# Side-chain changes in a minibinder against SecB

The binder covered an exposed β-strand edge and the neighboring helices of SecB, the protein-export chaperone of Granulibacter bethesdensis. The edge offered backbone groups for pairing, with polar side chains along one face and leucines and valines on the face toward the helices. All structures and binding effects described here were computed, and none has been tested by experiment.

Target sequence: MQDEAVTENTASTGPQAGPPLVVNVQYVKDLSFEVPGAPQIFAALRTQPQVDLNLDVQVRRLEEQAHIYEVVLAIRAEAVERVEGEEKANTVFIAELSYGGVFTLNGIPDESIEPVLLVECPRLLFPFARTILATVTREGGFPPVQLQPIDFVALWQARRAQQQQETVGNA

Starting sequence of the 80-residue binder: GRYERETMLALIRKNPDGTTDIKEVPAIEPGVYDITEAEADEYLDQGYALYEQTIEYSAESPDHYRLTRNLKFLASRPPR

Backbone model:
Amino acid sequence: MQDEAVTENTASTGPQAGPPLVVNVQYVKDLSFEVPGAPQIFAALRTQPQVDLNLDVQVRRLEEQAHIYEVVLAIRAEAVERVEGEEKANTVFIAELSYGGVFTLNGIPDESIEPVLLVECPRLLFPFARTILATVTREGGFPPVQLQPIDFVALWQARRAQQQQETVGNA
Amino acid sequence: GRYERETMLALIRKNPDGTTDIKEVPAIEPGVYDITEAEADEYLDQGYALYEQTIEYSAESPDHYRLTRNLKFLASRPPR
């Protein structure tokens, strides 16, 4: 028995009928924010920090008999200040977010399932994750970090470019 | 499972109008990119920051996928 998402009003006219992609529920799985050098870092900050980014799209199937998946967008942003003439860099803040959703795929051809899950689903989740990260950094005492839009199609295509290169080399 | 990994050099510059220029340079070997030292120096002088970008894909089964983008700062120069 499926738990229907409150935010979705799908019109079903028969078995297997419905939108090809349904967002059943969205949620924060994990959120953390820390400022290891507080309070001194607020008085000592001299340059604009630079952000190292890790973005991870994780997909797992939830049902054996149905195309229902969890997609998690996991983001770690670490802001670091590097001061000229000093070898040691200072961690300013670390923000980590795992933002997830449950998706149902209806009538999607098998060959299209993977790109829907790795491109379309994270594209739908990203604006919410972006806003949460911006809010956390602002509430943490910093100018909000606003991530640039991510081209998930380009990420998927970069994977394919490596495949094509390997095929030429291994034949 | 399937596993794929691509590492590249990303050259990123924020323009005065707020737009961002991104140029990606493929790796020849681990840690070695298809760009000369002189070319890299020129990009640094033009205000580009250099990052190591890693894209990883894995599929342990038809039911479990992962796609990762990692961006680690390497170098930049003051504007001038």

In the starting model, the binder's fourth strand and the loop before it extended the target's sheet. Binder D63, Y65, L67, R69 and L71 made backbone hydrogen bonds with target R61, V59, V57, L55 and L53, respectively, while binder E4, I55 and Y57 met the helices. Each design was built on the best one so far, the working design, and compared with it.

1. N70L ranked about the same as the starting design and was not kept. On the binder's fourth strand, the asparagine had hydrogen-bonded to target N54, and leucine simply rested against that residue. The hydrogen bond therefore seemed to be worth little more than a nonpolar contact here.

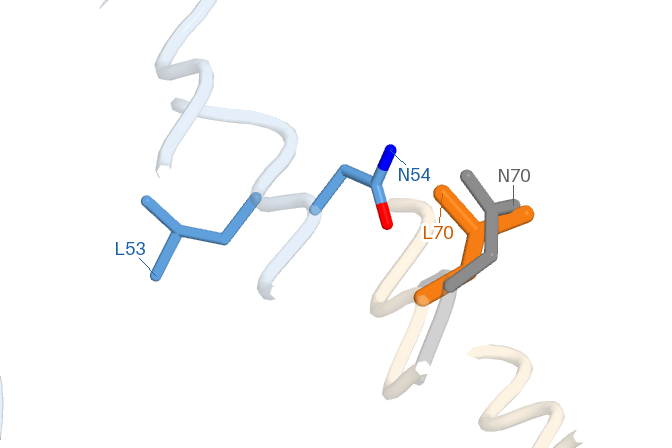
N70L beside target L53 and N54, with the old side chain in gray, the new one in orange and the target's residues in blue. The close-ups each come from a single predicted structure, whose polar contacts are dashed; the text follows the consensus of the predictions, so the two can differ.

2. E4W+H64R was predicted to strengthen binding and became the working design. On the first strand, E4 had formed a salt bridge with target R159 and touched Q163. Tryptophan gave up the charge pair and lay against target A158, R159 and Q162, whose aliphatic portions can support a broad ring. On the fourth strand, R64 contacted target R60 as the histidine had, but brought like charges together. That made tryptophan the likelier source of the gain, although this design did not separate the changes.

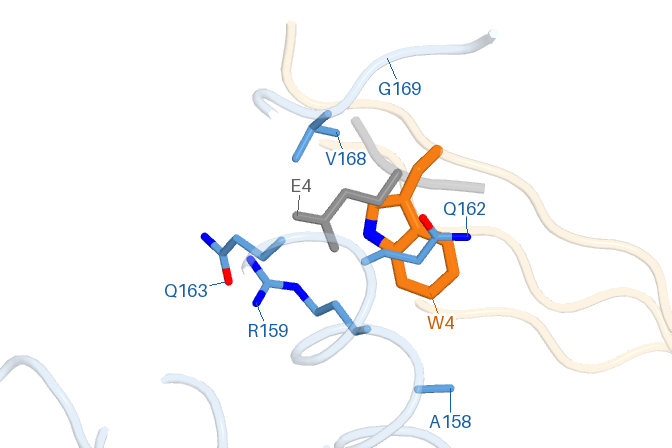
E4W with target A158, R159, Q162 and Q163.

3. With L71S, predicted affinity was lower, so the leucine stayed. Both residues made the backbone hydrogen bond from the fourth strand to target L53, and elsewhere binder R64 lost contact with target R60. These contacts explained little. Serine has less nonpolar surface and may have supported this end of the strand less well.

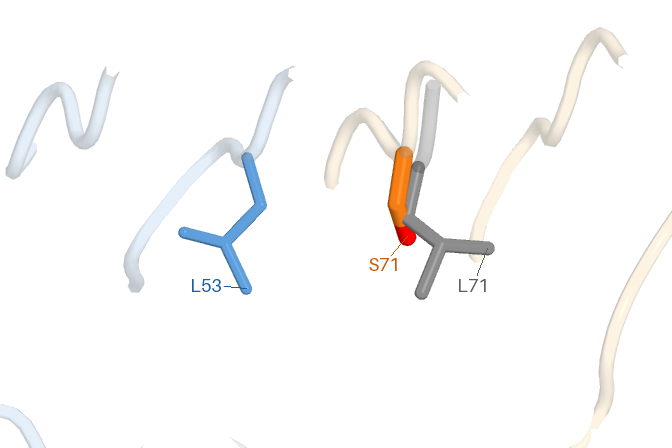
L71S next to target L53.

4. R64S+T68S left the ranking essentially unchanged and was set aside. Serine at 64 removed the like-charge pairing with target R60, along with most of the contact. At 68, also on the fourth strand, serine stayed against target D56 without the threonine's hydrogen bond. Unless opposing effects cancelled, neither original side chain mattered much, which again pointed to binder W4 for the earlier gain.

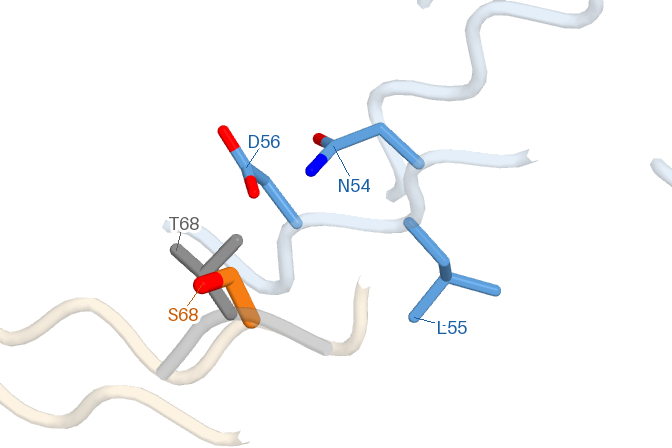
T68S across from target N54, L55 and D56.

5. The predicted effect of W4H was negative, and tryptophan was retained. Histidine hydrogen-bonded to target Q162 and sat against it, but no longer covered A158 or R159. New hydrogen bonds elsewhere, from binder K14 to target Q148 and binder Y57 to target Q163, did not make up the difference. This single change suggested that broad coverage of the helix counted for more than a polar contact.

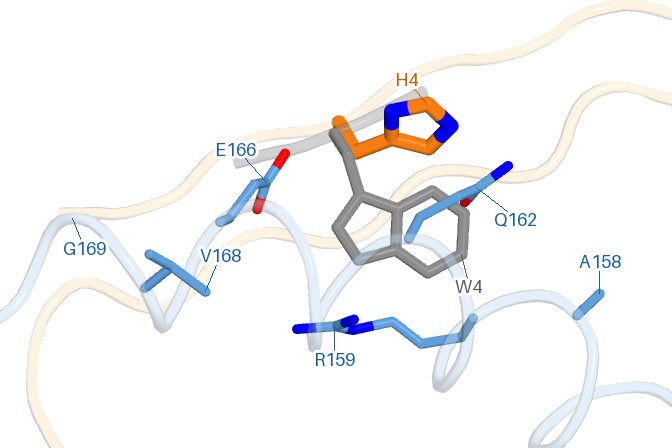
W4H with target A158, R159, Q162 and nearby residues.

6. T68S+K72R made no appreciable difference to predicted affinity and was not carried forward. S68 again touched target D56 without hydrogen-bonding to it. Farther along the strand, K72 had only grazed target D52 and R82, and arginine likewise just brushed D52. Exchanging one positive side chain for another at the rim apparently altered little.

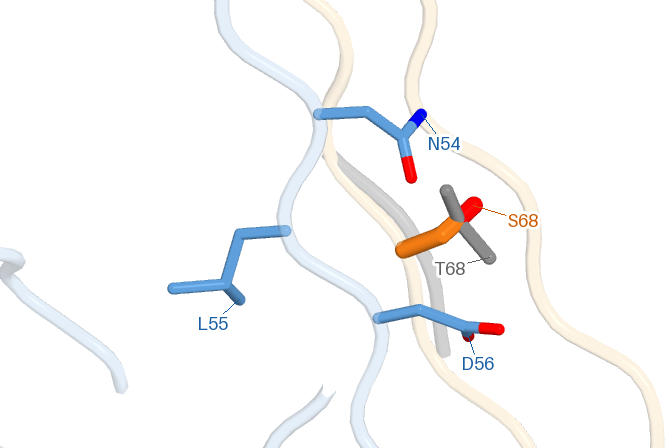
T68S alongside target N54, L55 and D56.

7. Y65W ranked level with the working design, which kept its tyrosine. This fourth-strand residue had nestled against target V59, E114 and L118. Tryptophan preserved the backbone bond and the V59 and E114 contacts, but exchanged L118 for the target's L117 and Y69. Binder L67 also lost its contact with target L155. The larger ring seemed to redistribute the packing without improving it.

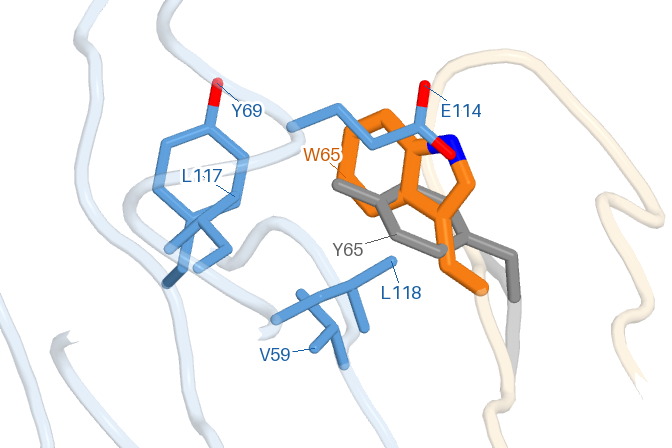
Y65W among target V59, Y69, E114, L117 and L118.

8. W4F+Y65N was predicted to weaken binding greatly and was dropped. Phenylalanine still reached target R159 and Q162, but not A158. Asparagine held the backbone bond to target V59 while losing the tyrosine's packing against V59, E114 and L118. A short polar side chain is a poor match for that largely nonpolar patch, so it plausibly contributed, though the smaller ring at binder position 4 may have shared the blame.

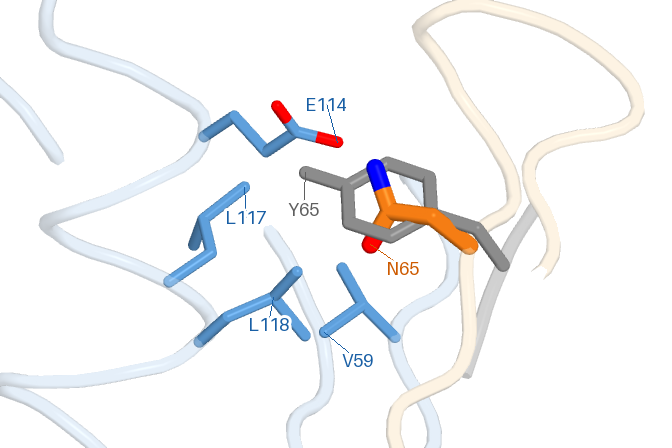
Y65N with target V59, E114, L117 and L118.

9. W4V+L67Y ranked far worse, and neither change was kept. The binder could not be placed reliably on the target, so there were no new contacts to interpret. Beforehand, W4 had covered target A158, R159 and Q162, and L67 on the fourth strand had leaned on target L155. Valine may have been too small for the first site, or tyrosine too bulky for the second.

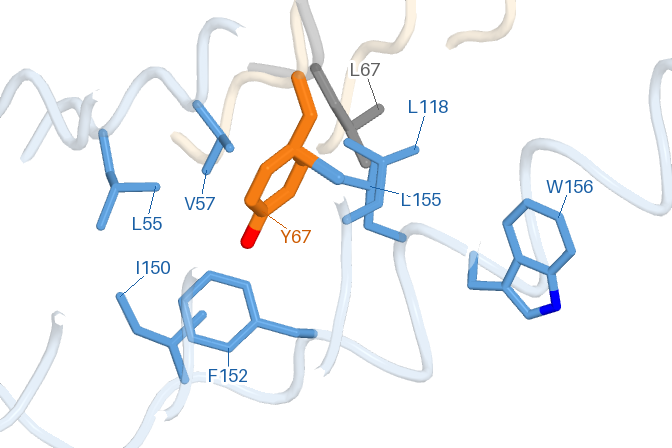
L67Y with target L55, V57, L118, I150, F152, L155 and W156.

10. Predicted affinity fell with Y57D+L67V, leaving the working design as it was. On the third strand, Y57 had hydrogen-bonded to target E114 and R159, whereas aspartate formed a salt bridge with R159 and let go of E114. Valine kept the backbone bond to target V57 and touched L118 and R159 as well as L155. However, binder W4 lost its packing on target R159, and binder Y65 on target E114. The new charge pair may not have repaid these lost aromatic contacts, but the cost could not be assigned to either change.

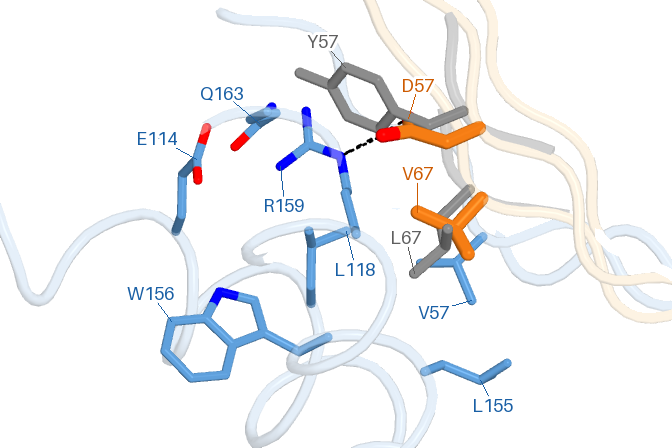
Y57D and L67V with target V57, E114, L118, L155 and R159.

11. For T68N+N70Q the predicted effect was roughly neutral, and the pair was not adopted. Where T68 had hydrogen-bonded to target D56, asparagine also bonded to N54 and the backbone of L55. Binder position 70 remained in only marginal contact with target L53 and N54. Extra hydrogen bonds on this polar face probably gained little because water can satisfy the same groups.

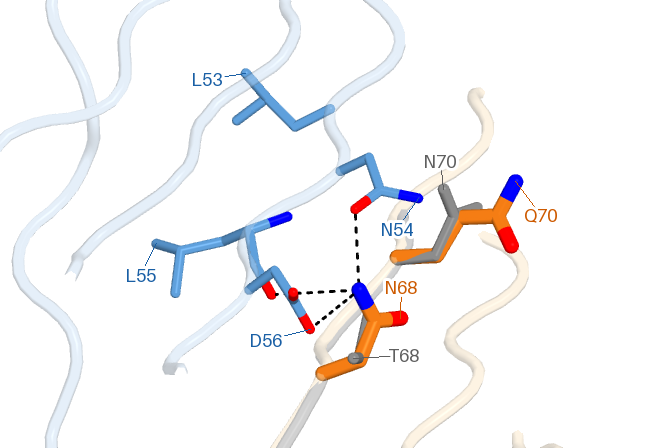
T68N and N70Q opposite target L53, N54, L55 and D56.

12. N70S ranked much like the working design and was left out. Serine made a hydrogen bond to target N54, which the asparagine scarcely reached in the working design's model. With leucine, glutamine and serine all tolerated, this position appeared to have little influence.

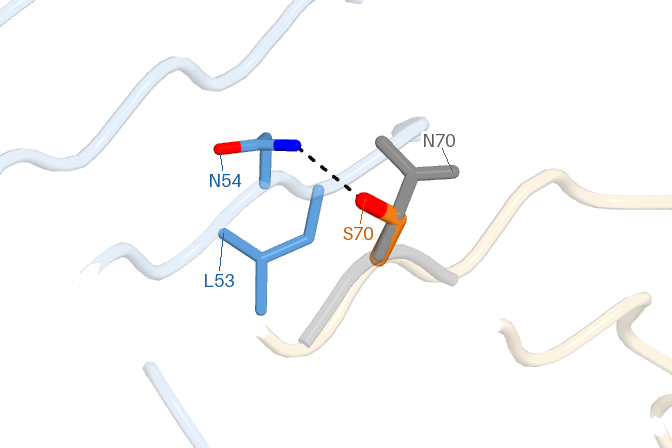
N70S near target L53 and N54.

13. D63E+R69Y ranked worse and was discarded. In the loop, glutamate reproduced the aspartate's backbone bond and salt bridge with target R61. On the fourth strand, tyrosine kept the arginine's backbone bond to target L55 and its contact with L155, and added packing against L55 and I150. Meanwhile binder W4 came away from target A158 and R159. Accommodating the rigid ring may have disturbed that contact, although the longer loop side chain could also have carried a cost.

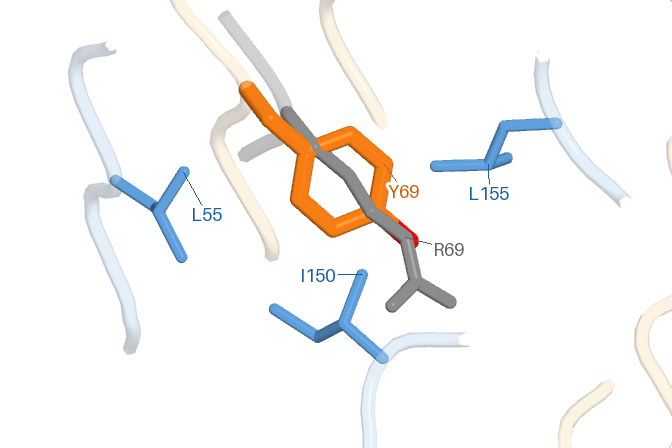
R69Y with target L55, I150 and L155.

14. Y65L gave higher predicted affinity and joined E4W+H64R in the working design. Leucine made the same backbone bond to target V59 as tyrosine and touched the same residues, V59, E114 and L118, so the contacts alone did not explain the gain. A compact aliphatic side chain may have fitted more comfortably between strand and helix. That would agree with tryptophan adding nothing and with the poor showing of the design containing asparagine here.

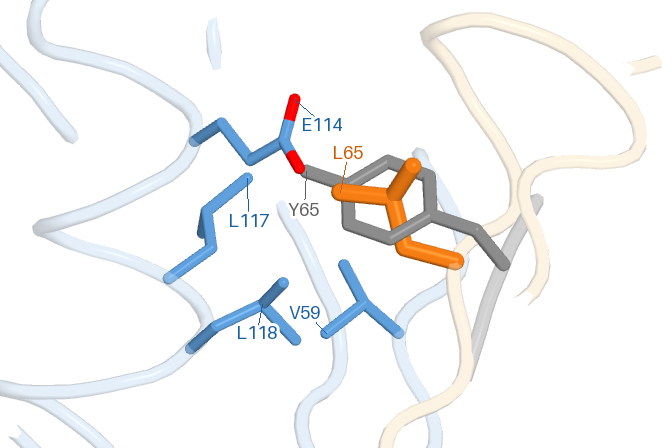
Y65L among target V59, E114, L117 and L118.

15. T68S+R69L had a slightly positive predicted effect, and both changes were carried forward. Serine again gave up the hydrogen bond to target D56 while staying in contact. Leucine, like arginine, paired with the backbone of target L55 and lay against L155. Since T68S had appeared in neutral designs before, the small gain perhaps came from placing an uncharged, nonpolar side chain beside that target leucine, but R69L was never tried alone.

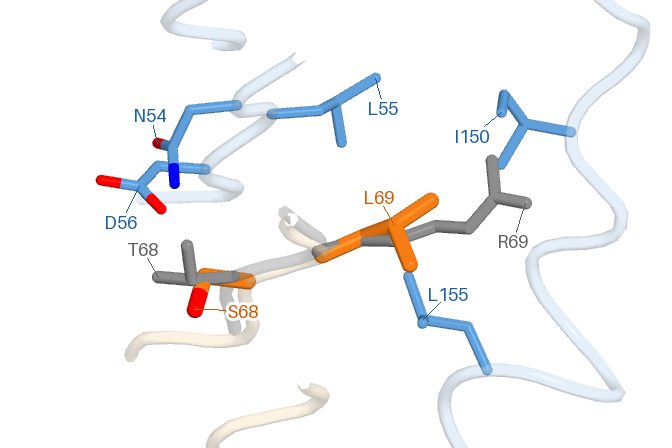
T68S and R69L with target N54, L55, D56, I150 and L155.

16. Y51S was predicted to weaken binding, and the tyrosine remained. From the third strand, Y51 had made only glancing contact with target V51, and serine made no consistent contact. So small a loss at the interface hardly accounted for the result. The ring may instead have helped to support the binder's own sheet.

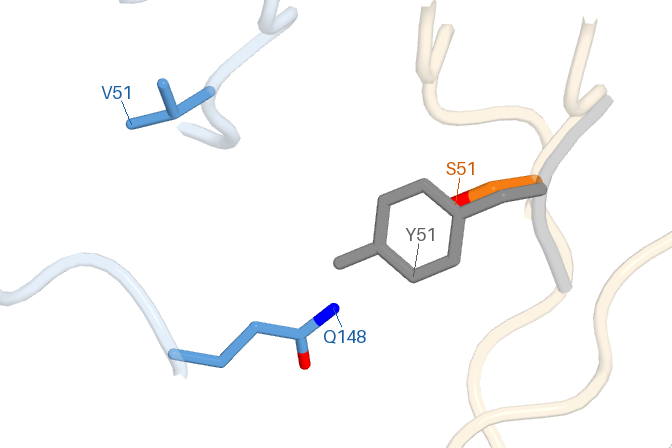
Y51S with target V51 and Q148.

The best design overall was design 15, carrying E4W+H64R+Y65L+T68S+R69L. It ranked far better than the start, and its interface was predicted with confidence.

Final sequence: GRYWRETMLALIRKNPDGTTDIKEVPAIEPGVYDITEAEADEYLDQGYALYEQTIEYSAESPDRLRLSLNLKFLASRPPR

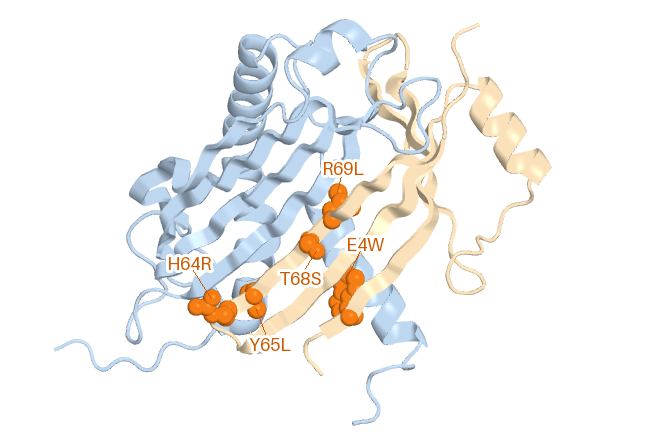
The whole final complex, with the target in pale blue, the binder in pale orange and the side chains that differ from the start as orange spheres.

Taken together, the predictions favored a binder strand paired with the target's edge from L53 to R61, with leucines at binder positions 65, 67, 69 and 71. In the final model, L65 met target V59, E114 and L118; L67 met target L118, L155 and W156; L69 met target L155; and L71 met target L53. Around this row, they favored a broad aromatic side chain at binder position 4, with tryptophan covering target A158, R159 and Q162. The best design also retained binder Y57 against target E114 and L118, and the acidic binder D63 against target R61.

Binder positions 64, 68, 70 and 72 tolerated the alternatives tried, and added hydrogen bonds along that face brought no predicted benefit. The predictions argued against histidine at binder position 4 and serine at 51 or 71. Less certainly, because the changes came in pairs, they also argued against short polar residues at binder positions 57 and 65 and against tyrosine at 67 or 69, where the best design kept to medium-sized nonpolar side chains.